Student: The target is holo-[acyl-carrier-protein] synthase.

Target sequence: MIVGLGTDIVEIERIEQKVPQAGDHEALAKCRLAKRVLTESEMAIFVASSKPGRYLAKRFAAKEAAAKALGTGIGRGVSFQHIEISNDANGAPQVNFSGGAAERLALLSGVRGHLSIADEKHYATATVILES

Starting binder sequence: DPRHEGASPENVRKALEAYIRMYEREGEYEKAARVRDFLRRNPNASFREFQRFVPDFFRYFRQ

Here is the predicted structure of the unmutated complex.
Amino acid sequence: MIVGLGTDIVEIERIEQKVPQAGDHEALAKCRLAKRVLTESEMAIFVASSKPGRYLAKRFAAKEAAAKALGTGIGRGVSFQHIEISNDANGAPQVNFSGGAAERLALLSGVRGHLSIADEKHYATATVILES
Amino acid sequence: DPRHEGASPENVRKALEAYIRMYEREGEYEKAARVRDFLRRNPNASFREFQRFVPDFFRYFRQ
Repeated sequence: MIVGLGTDIVEIERIEQKVPQAGDHEALAKCRLAKRVLTESEMAIFVASSKPGRYLAKRFAAKEAAAKALGTGIGRGVSFQHIEISNDANGAPQVNFSGGAAERLALLSGVRGHLSIADEKHYATATVILES
Repeated sequence: DPRHEGASPENVRKALEAYIRMYEREGEYEKAARVRDFLRRNPNASFREFQRFVPDFFRYFRQ
């Protein structure tokens, strides 16, 4: 049963203008927006990425979509740090919930989320469904 | 659509070396040592291999 649905769209250039150049690893690791949005695991991938601004934009869109699916948006006990995006063995994105996001998921009787991310030249979009 | 991949193994190594330096400056010597151990065991890790190991790697510090 679907217990939540959320979508978000992000203009990539608005994120990119806040992100240091690829290969400037120390500046990337200190990027304030990235530190707010990304978990420590995601940050390591971001710093090593050939397109860090696009990586961050996709993660931002995905976490906003996940928080909307939980019914709260970011806030009200749900933070970016409670939502982690990883990849399975086939490279497909996976969403994992912790802290306040996991508590909210449990209140919905949800057991897992499903995530789709798409991007084009100017935009990244994400959709999350939650199932019981 | 993941047409972006990724950094070369050299860039992955340089990024992790930057993390080691940052952890050492912050006094996070156990984290620095763990990153150093990973590089020793995986000197030519591809970006995809790195992405697959990162969650497990950092889960250690959440215990």

All structures and binding outcomes here are predictions from modelled complexes, not measurements.

What happens with phenylalanine in place of the binder's Asn11?

Tutor: Predicted affinity falls sharply. Asn11, in helix 1, hydrogen bonds to the target's His25 and the backbone of its Ala48. A phenyl ring can make neither bond and needs more room, which may be why the mutant cannot be placed reliably on the target.

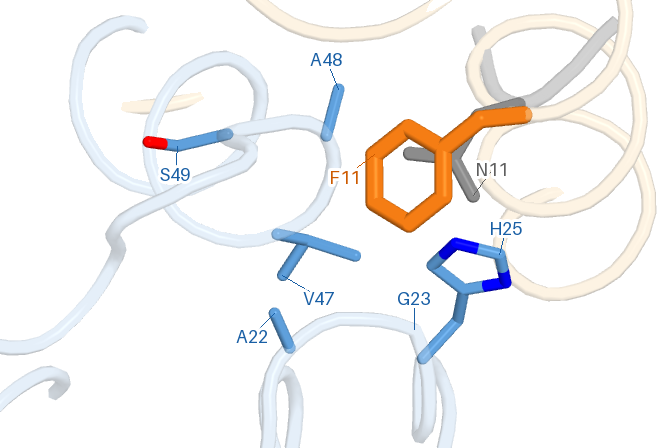
Phenylalanine in place of Asn11, overlaid on the parent pose near target His25 and Ala48, with the old side chain gray, the new one orange and target residues blue. Here and below, any dashes link polar atoms that lie close in one sampled model; the text follows the consensus of the predictions, so the two can differ.

Student: What about serine in place of Phe47?

Tutor: This mutant is predicted to bind far worse. From helix 3, Phe47 rests against the target's Ile45, Ala48 and Ser49. With serine, no convincing binding arrangement emerges, probably because a small polar group cannot cover that largely nonpolar patch.

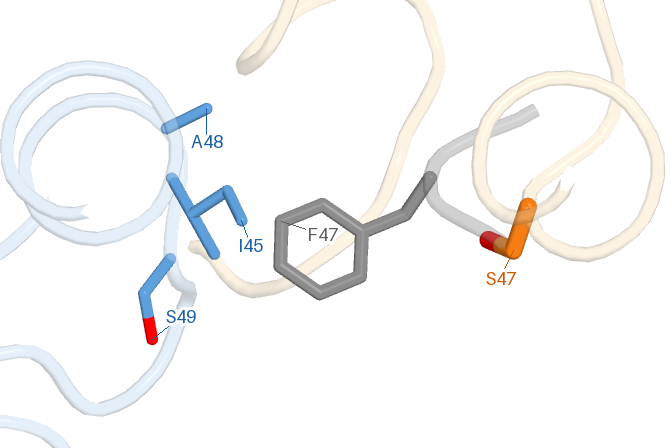
Serine in place of Phe47, overlaid on the parent pose beside target Ile45, Ala48 and Ser49.

Student: And aspartate in place of His4?

Tutor: Predicted affinity rises greatly, and this becomes the parent sequence. In the N-terminal loop, His4 makes a backbone hydrogen bond to target Ser50, whereas Asp4 lies near the similarly charged target Asp119. That looks unfavorable, so the benefit probably arises elsewhere. Binder Glu5 gains contact with target Tyr55 and a salt bridge to Arg59, and binder Arg25 no longer sits near the positive target Lys30, although Phe47 loses contact with target Ala48.

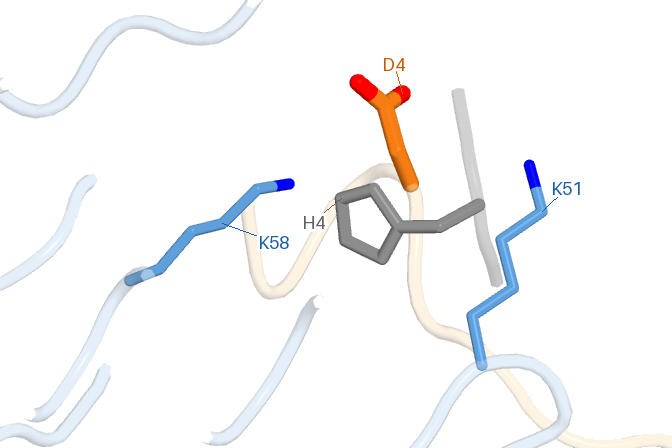
Aspartate in place of His4, with target Lys51 and Lys58.

Student: On that parent, what does alanine in place of Glu24 do?

Tutor: The modelled interface deteriorates badly. Neither residue at this helix 1 position keeps a consistent contact with the target, so the contacts do not explain the result.

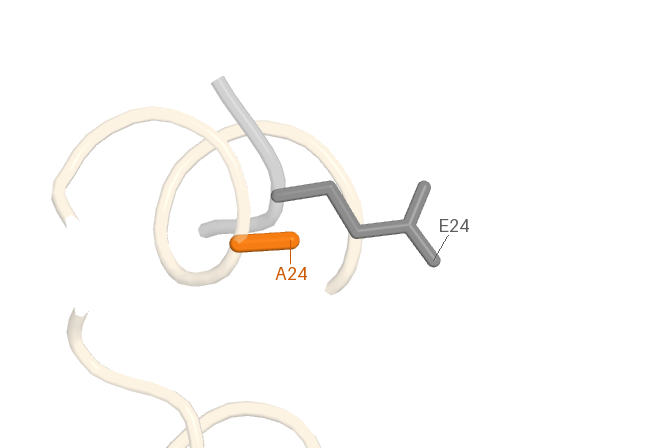
Alanine in place of Glu24, with no target residue near enough to draw.

Student: How does methionine in place of Val54 fare?

Tutor: It is predicted to bind much worse. Val54, in helix 3, sits against the target's Ser41 and Ala44, and the mutant has no dependable docked position. These small target residues may bring the helices too close together for a long side chain.

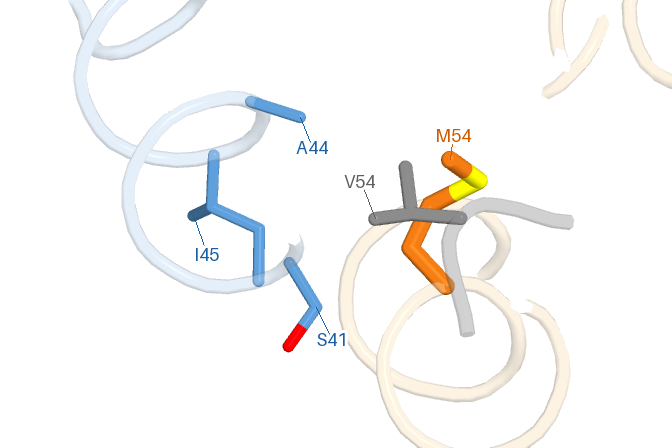
Methionine in place of Val54, with target Ser41, Ala44 and Ile45.

Student: What about asparagine in place of Val54?

Tutor: Predicted affinity again falls steeply. Valine's fit against target Ser41 and Ala44 gives way to an uncertain placement of the binder. Asparagine is near valine in size, so length cannot explain both results, and a branched, nonpolar shape probably matters.

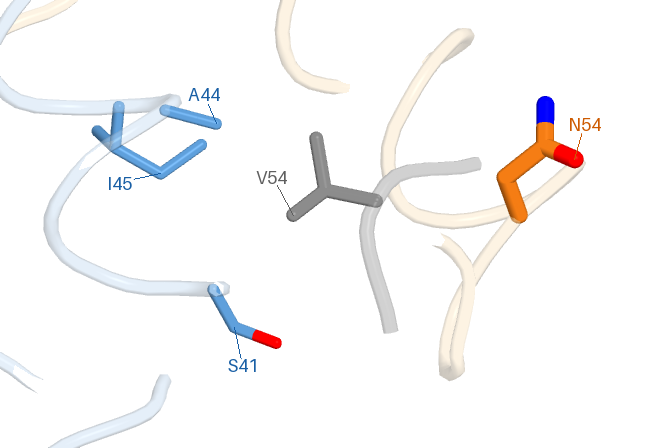
Asparagine in place of Val54, overlaid on the parent pose beside target Ser41, Ala44 and Ile45.

Student: What follows from tyrosine in place of Met22?

Tutor: The modelled interface deteriorates severely. Met22, in helix 1, lies against the target's Glu26 and Ala29, while the mutant yields no well-defined complex. Flexible methionine may follow this surface in a way a rigid ring cannot.

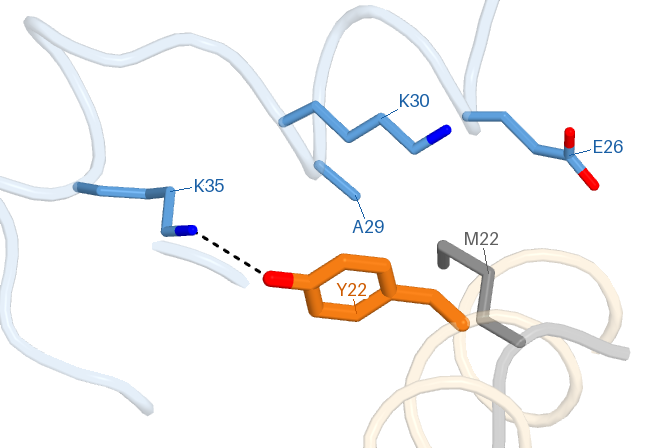
Tyrosine in place of Met22, with target Glu26, Ala29, Lys30 and Lys35.

Student: And proline in place of Gly6?

Tutor: This mutant is predicted to bind better and becomes the parent sequence. Gly6 makes a backbone hydrogen bond to target Ser50, which proline only grazes, but the neighboring loop residues switch partners. Binder Asp4 gains a salt bridge to target Arg59. Glu5 leaves the target's Tyr55, Lys58 and Arg59 to lie against Lys51 and pair with its charge. Proline restricts the backbone, which may hold both acids toward this basic patch.

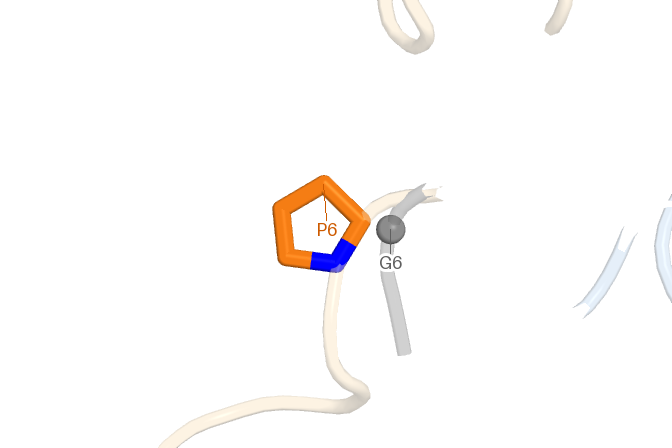
Proline in place of Gly6, with no target residue near enough to draw.

Student: What does asparagine in place of Pro2 do?

Tutor: Predicted affinity is essentially unchanged, so the parent sequence stays. Pro2, in the same loop, has no lasting target contact. Asparagine meets target Pro93 and hydrogen bonds to the backbone of Ile117, while binder Arg3 gains a bond to the backbone of target Asn90. The cost of ordering a mobile chain end may offset these additions.

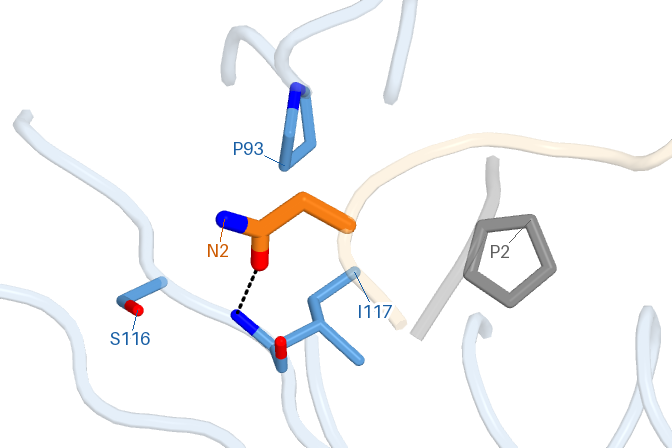
Asparagine in place of Pro2, with the parent overlaid on the new pose near target Pro93, Ser116 and Ile117.

Student: How about isoleucine in place of Val12?

Tutor: The modelled interface improves, and the change joins the parent sequence. Val12, in helix 1, makes no regular contact with the target, and isoleucine just brushes its Ala48. The extra carbon may fill a little space or steady the binder, but so light a contact explains little.

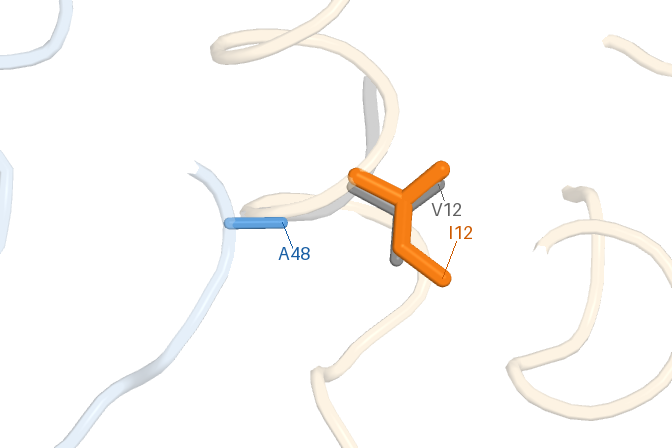
Isoleucine in place of Val12, with target Ala48.

Student: What happens with tyrosine in place of Lys14?

Tutor: There is a large fall in predicted affinity. Both residues only skim target His25 from helix 1, so the contacts offer no clear reason. Lysine's charge or its greater tendency to form a helix might matter.

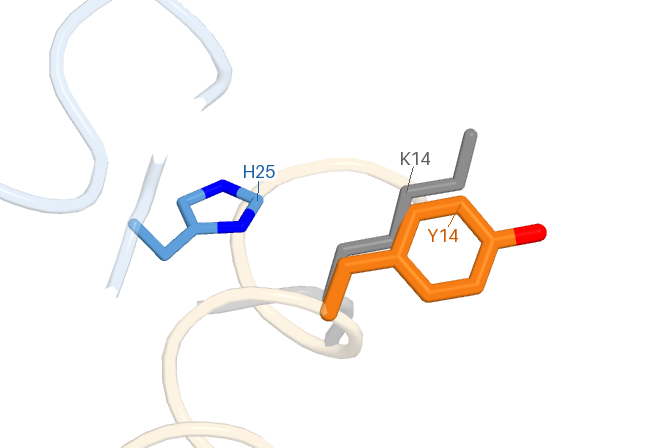
Tyrosine in place of Lys14, with target His25.

Student: And tryptophan in place of Pro2?

Tutor: It is predicted to bind about as well as the parent sequence, which keeps proline. In this parent, Pro2 lightly touches target Pro93 and Ile117. Tryptophan spreads over both, plus Gly91 and Ala92, while binder Arg3 loses its contact with Gly91. As with asparagine, more contact here brings no clear advantage.

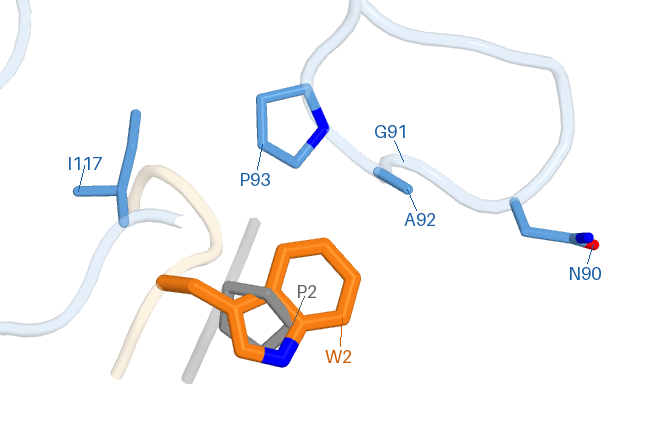
Tryptophan in place of Pro2, with target Gly91, Ala92, Pro93 and Ile117.

Student: What about tryptophan in place of Glu5?

Tutor: Predicted affinity falls a long way. Glu5 lies along target Lys51 and forms a salt bridge with it. Tryptophan removes the charge and adds bulk to the loop, either of which could explain why the mutant finds no settled position.

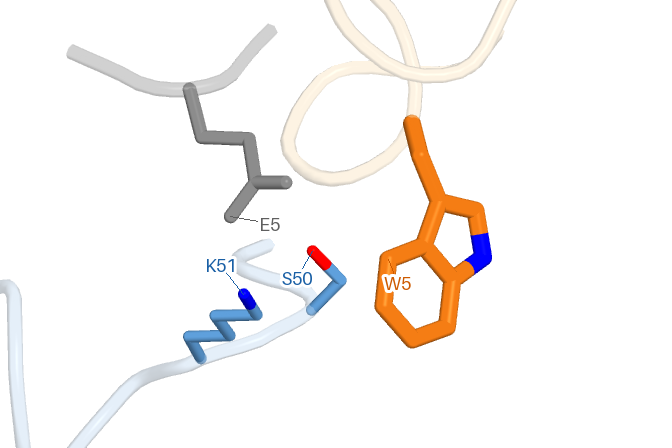
Tryptophan in place of Glu5, overlaid on the parent pose beside target Ser50 and Lys51.

Student: How does arginine in place of Tyr19 turn out?

Tutor: The mutant is predicted to bind far worse. Tyr19, in helix 1, covers the target's Ala44 and Val47, whereas arginine hardly reaches Ala44. Binder Ala18 also loses contact with target His25, and Met22 with target Glu26. This nonpolar patch seems to suit a ring better than a flexible, charged chain.

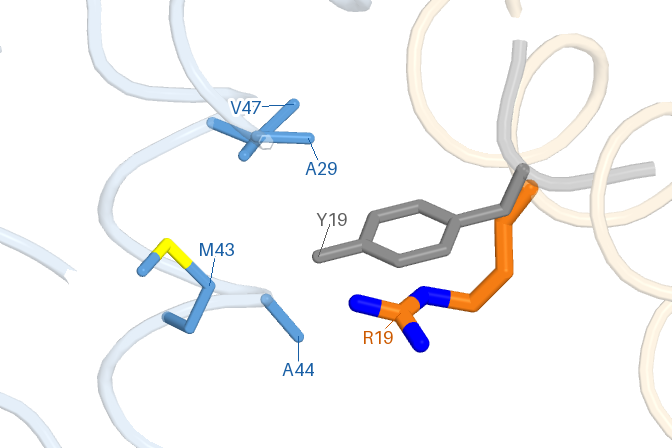
Arginine in place of Tyr19, with target Ala29, Met43, Ala44 and Val47.

Student: What does aspartate in place of Phe58 do?

Tutor: The modelled interface deteriorates greatly. Phe58, in helix 3, leans on target Glu40 and Ser41. Aspartate still touches Ser41 and hydrogen bonds to it, but brings negative charge near the target's Glu40 and Glu84. Binder Val54 gains a backbone bond to Ser41 and contact with target Ile45, and binder Arg62 pairs with Glu84. Repulsion and the loss of the ring apparently outweigh those gains.

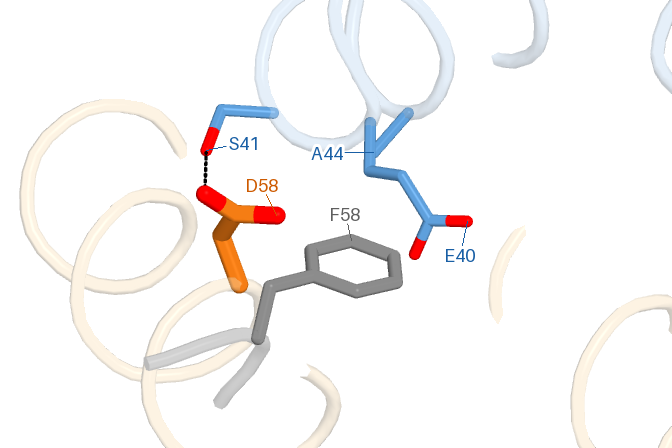
Aspartate in place of Phe58, with target Glu40, Ser41 and Ala44.

Student: And glutamine in place of Val54?

Tutor: Predicted affinity falls heavily. Where valine meets target Ser41 and Ala44, glutamine meets Ser41 and Ile45 and hydrogen bonds to the Ser41 backbone. Binder Pro6 gains a backbone bond to target Ser50, and Asn11 bonds to target His25 and Ala48, but Glu5 loses its salt bridge to Lys51. Taken with methionine and asparagine, this suggests that a compact, nonpolar fit matters more here than added hydrogen bonds.

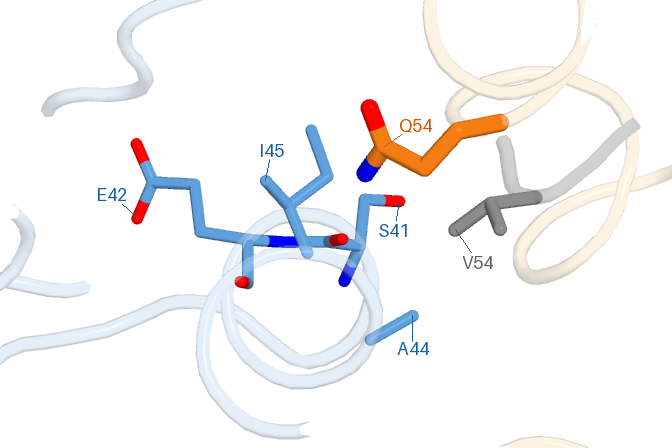
Glutamine in place of Val54, with target Ser41, Glu42, Ala44 and Ile45.

Student: What about glutamate in place of Gln51?

Tutor: Predicted affinity holds roughly level, and the parent sequence keeps glutamine. Both residues hydrogen bond from helix 3 to target Asn87. They have similar reach and both can accept a hydrogen bond, which probably explains the tolerance.

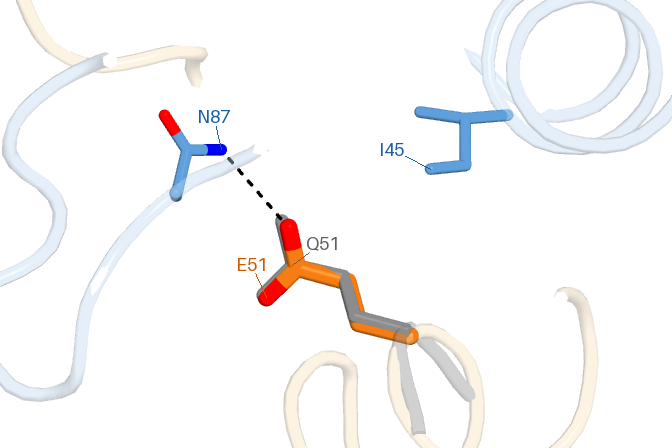
Glutamate in place of Gln51, with target Ile45 and Asn87.

Student: What happens with phenylalanine in place of Ala7?

Tutor: This mutant is predicted to bind much worse. Ala7, in the loop, tucks against target Ala48, while phenylalanine finds no stable partner and the binder shifts position. Asp4 loses the target's Tyr55 and Arg59, and Glu5 its salt bridge to target Lys51. The ring is probably too large for the space alanine occupies.

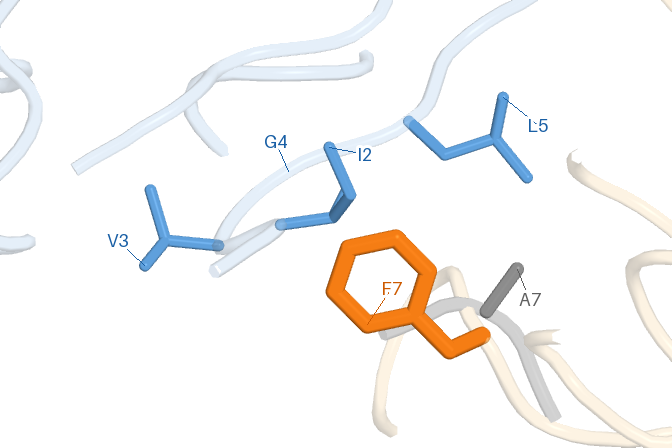
Phenylalanine in place of Ala7, with the parent overlaid on the new pose near target Ile2, Val3, Gly4 and Leu5.

Student: Which design comes out best overall?

Tutor: The one with aspartate in place of His4, proline in place of Gly6 and isoleucine in place of Val12. It is predicted to bind far better than the starting binder, and its interface is modelled with confidence.

Its sequence is: DPRDEPASPENIRKALEAYIRMYEREGEYEKAARVRDFLRRNPNASFREFQRFVPDFFRYFRQ

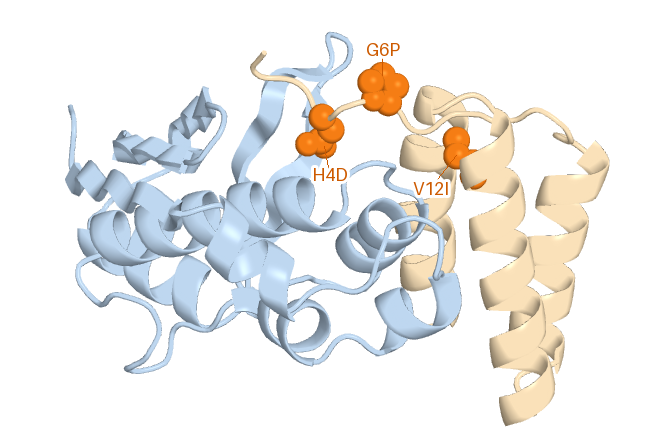
The whole final complex, with the target pale blue, the binder pale orange and the side chains that differ from the start as orange spheres.

Student: So what does this target want from a binder?

Tutor: The predictions favor close, largely nonpolar packing over the target helix spanning Glu40 to Ala48. The binder supplies rings at Tyr19, Phe47, Phe50 and Phe58, small side chains at Ala7 and Ala15, and a compact branched one at Val54. Isoleucine is preferred to valine at position 12, and flexible Met22 suits the target's Glu26 and Ala29.

Around that core, they favor complementary charges. Binder Asp4 and Glu5, followed by Pro6, pair with target Arg59 and Lys51. Binder Arg21 and Arg25 pair with target Glu26, and Arg62 with target Glu40, though no mutant tests these arginines, Ala15 or Phe50. Position 51 accepts glutamine or glutamate as a partner for target Asn87.

The predictions argue against bulky rings at binder positions 5, 7, 11, 14 and 22, against longer or polar side chains at 54, and against trading the rings at 19, 47 and 58 for small polar or charged residues, particularly an acid beside target Glu40. They also favor keeping Glu24, despite its lack of a regular target contact. Added contacts alone, as at position 2, bring no clear predicted gain, so matching shape and charge appears to be the better guide.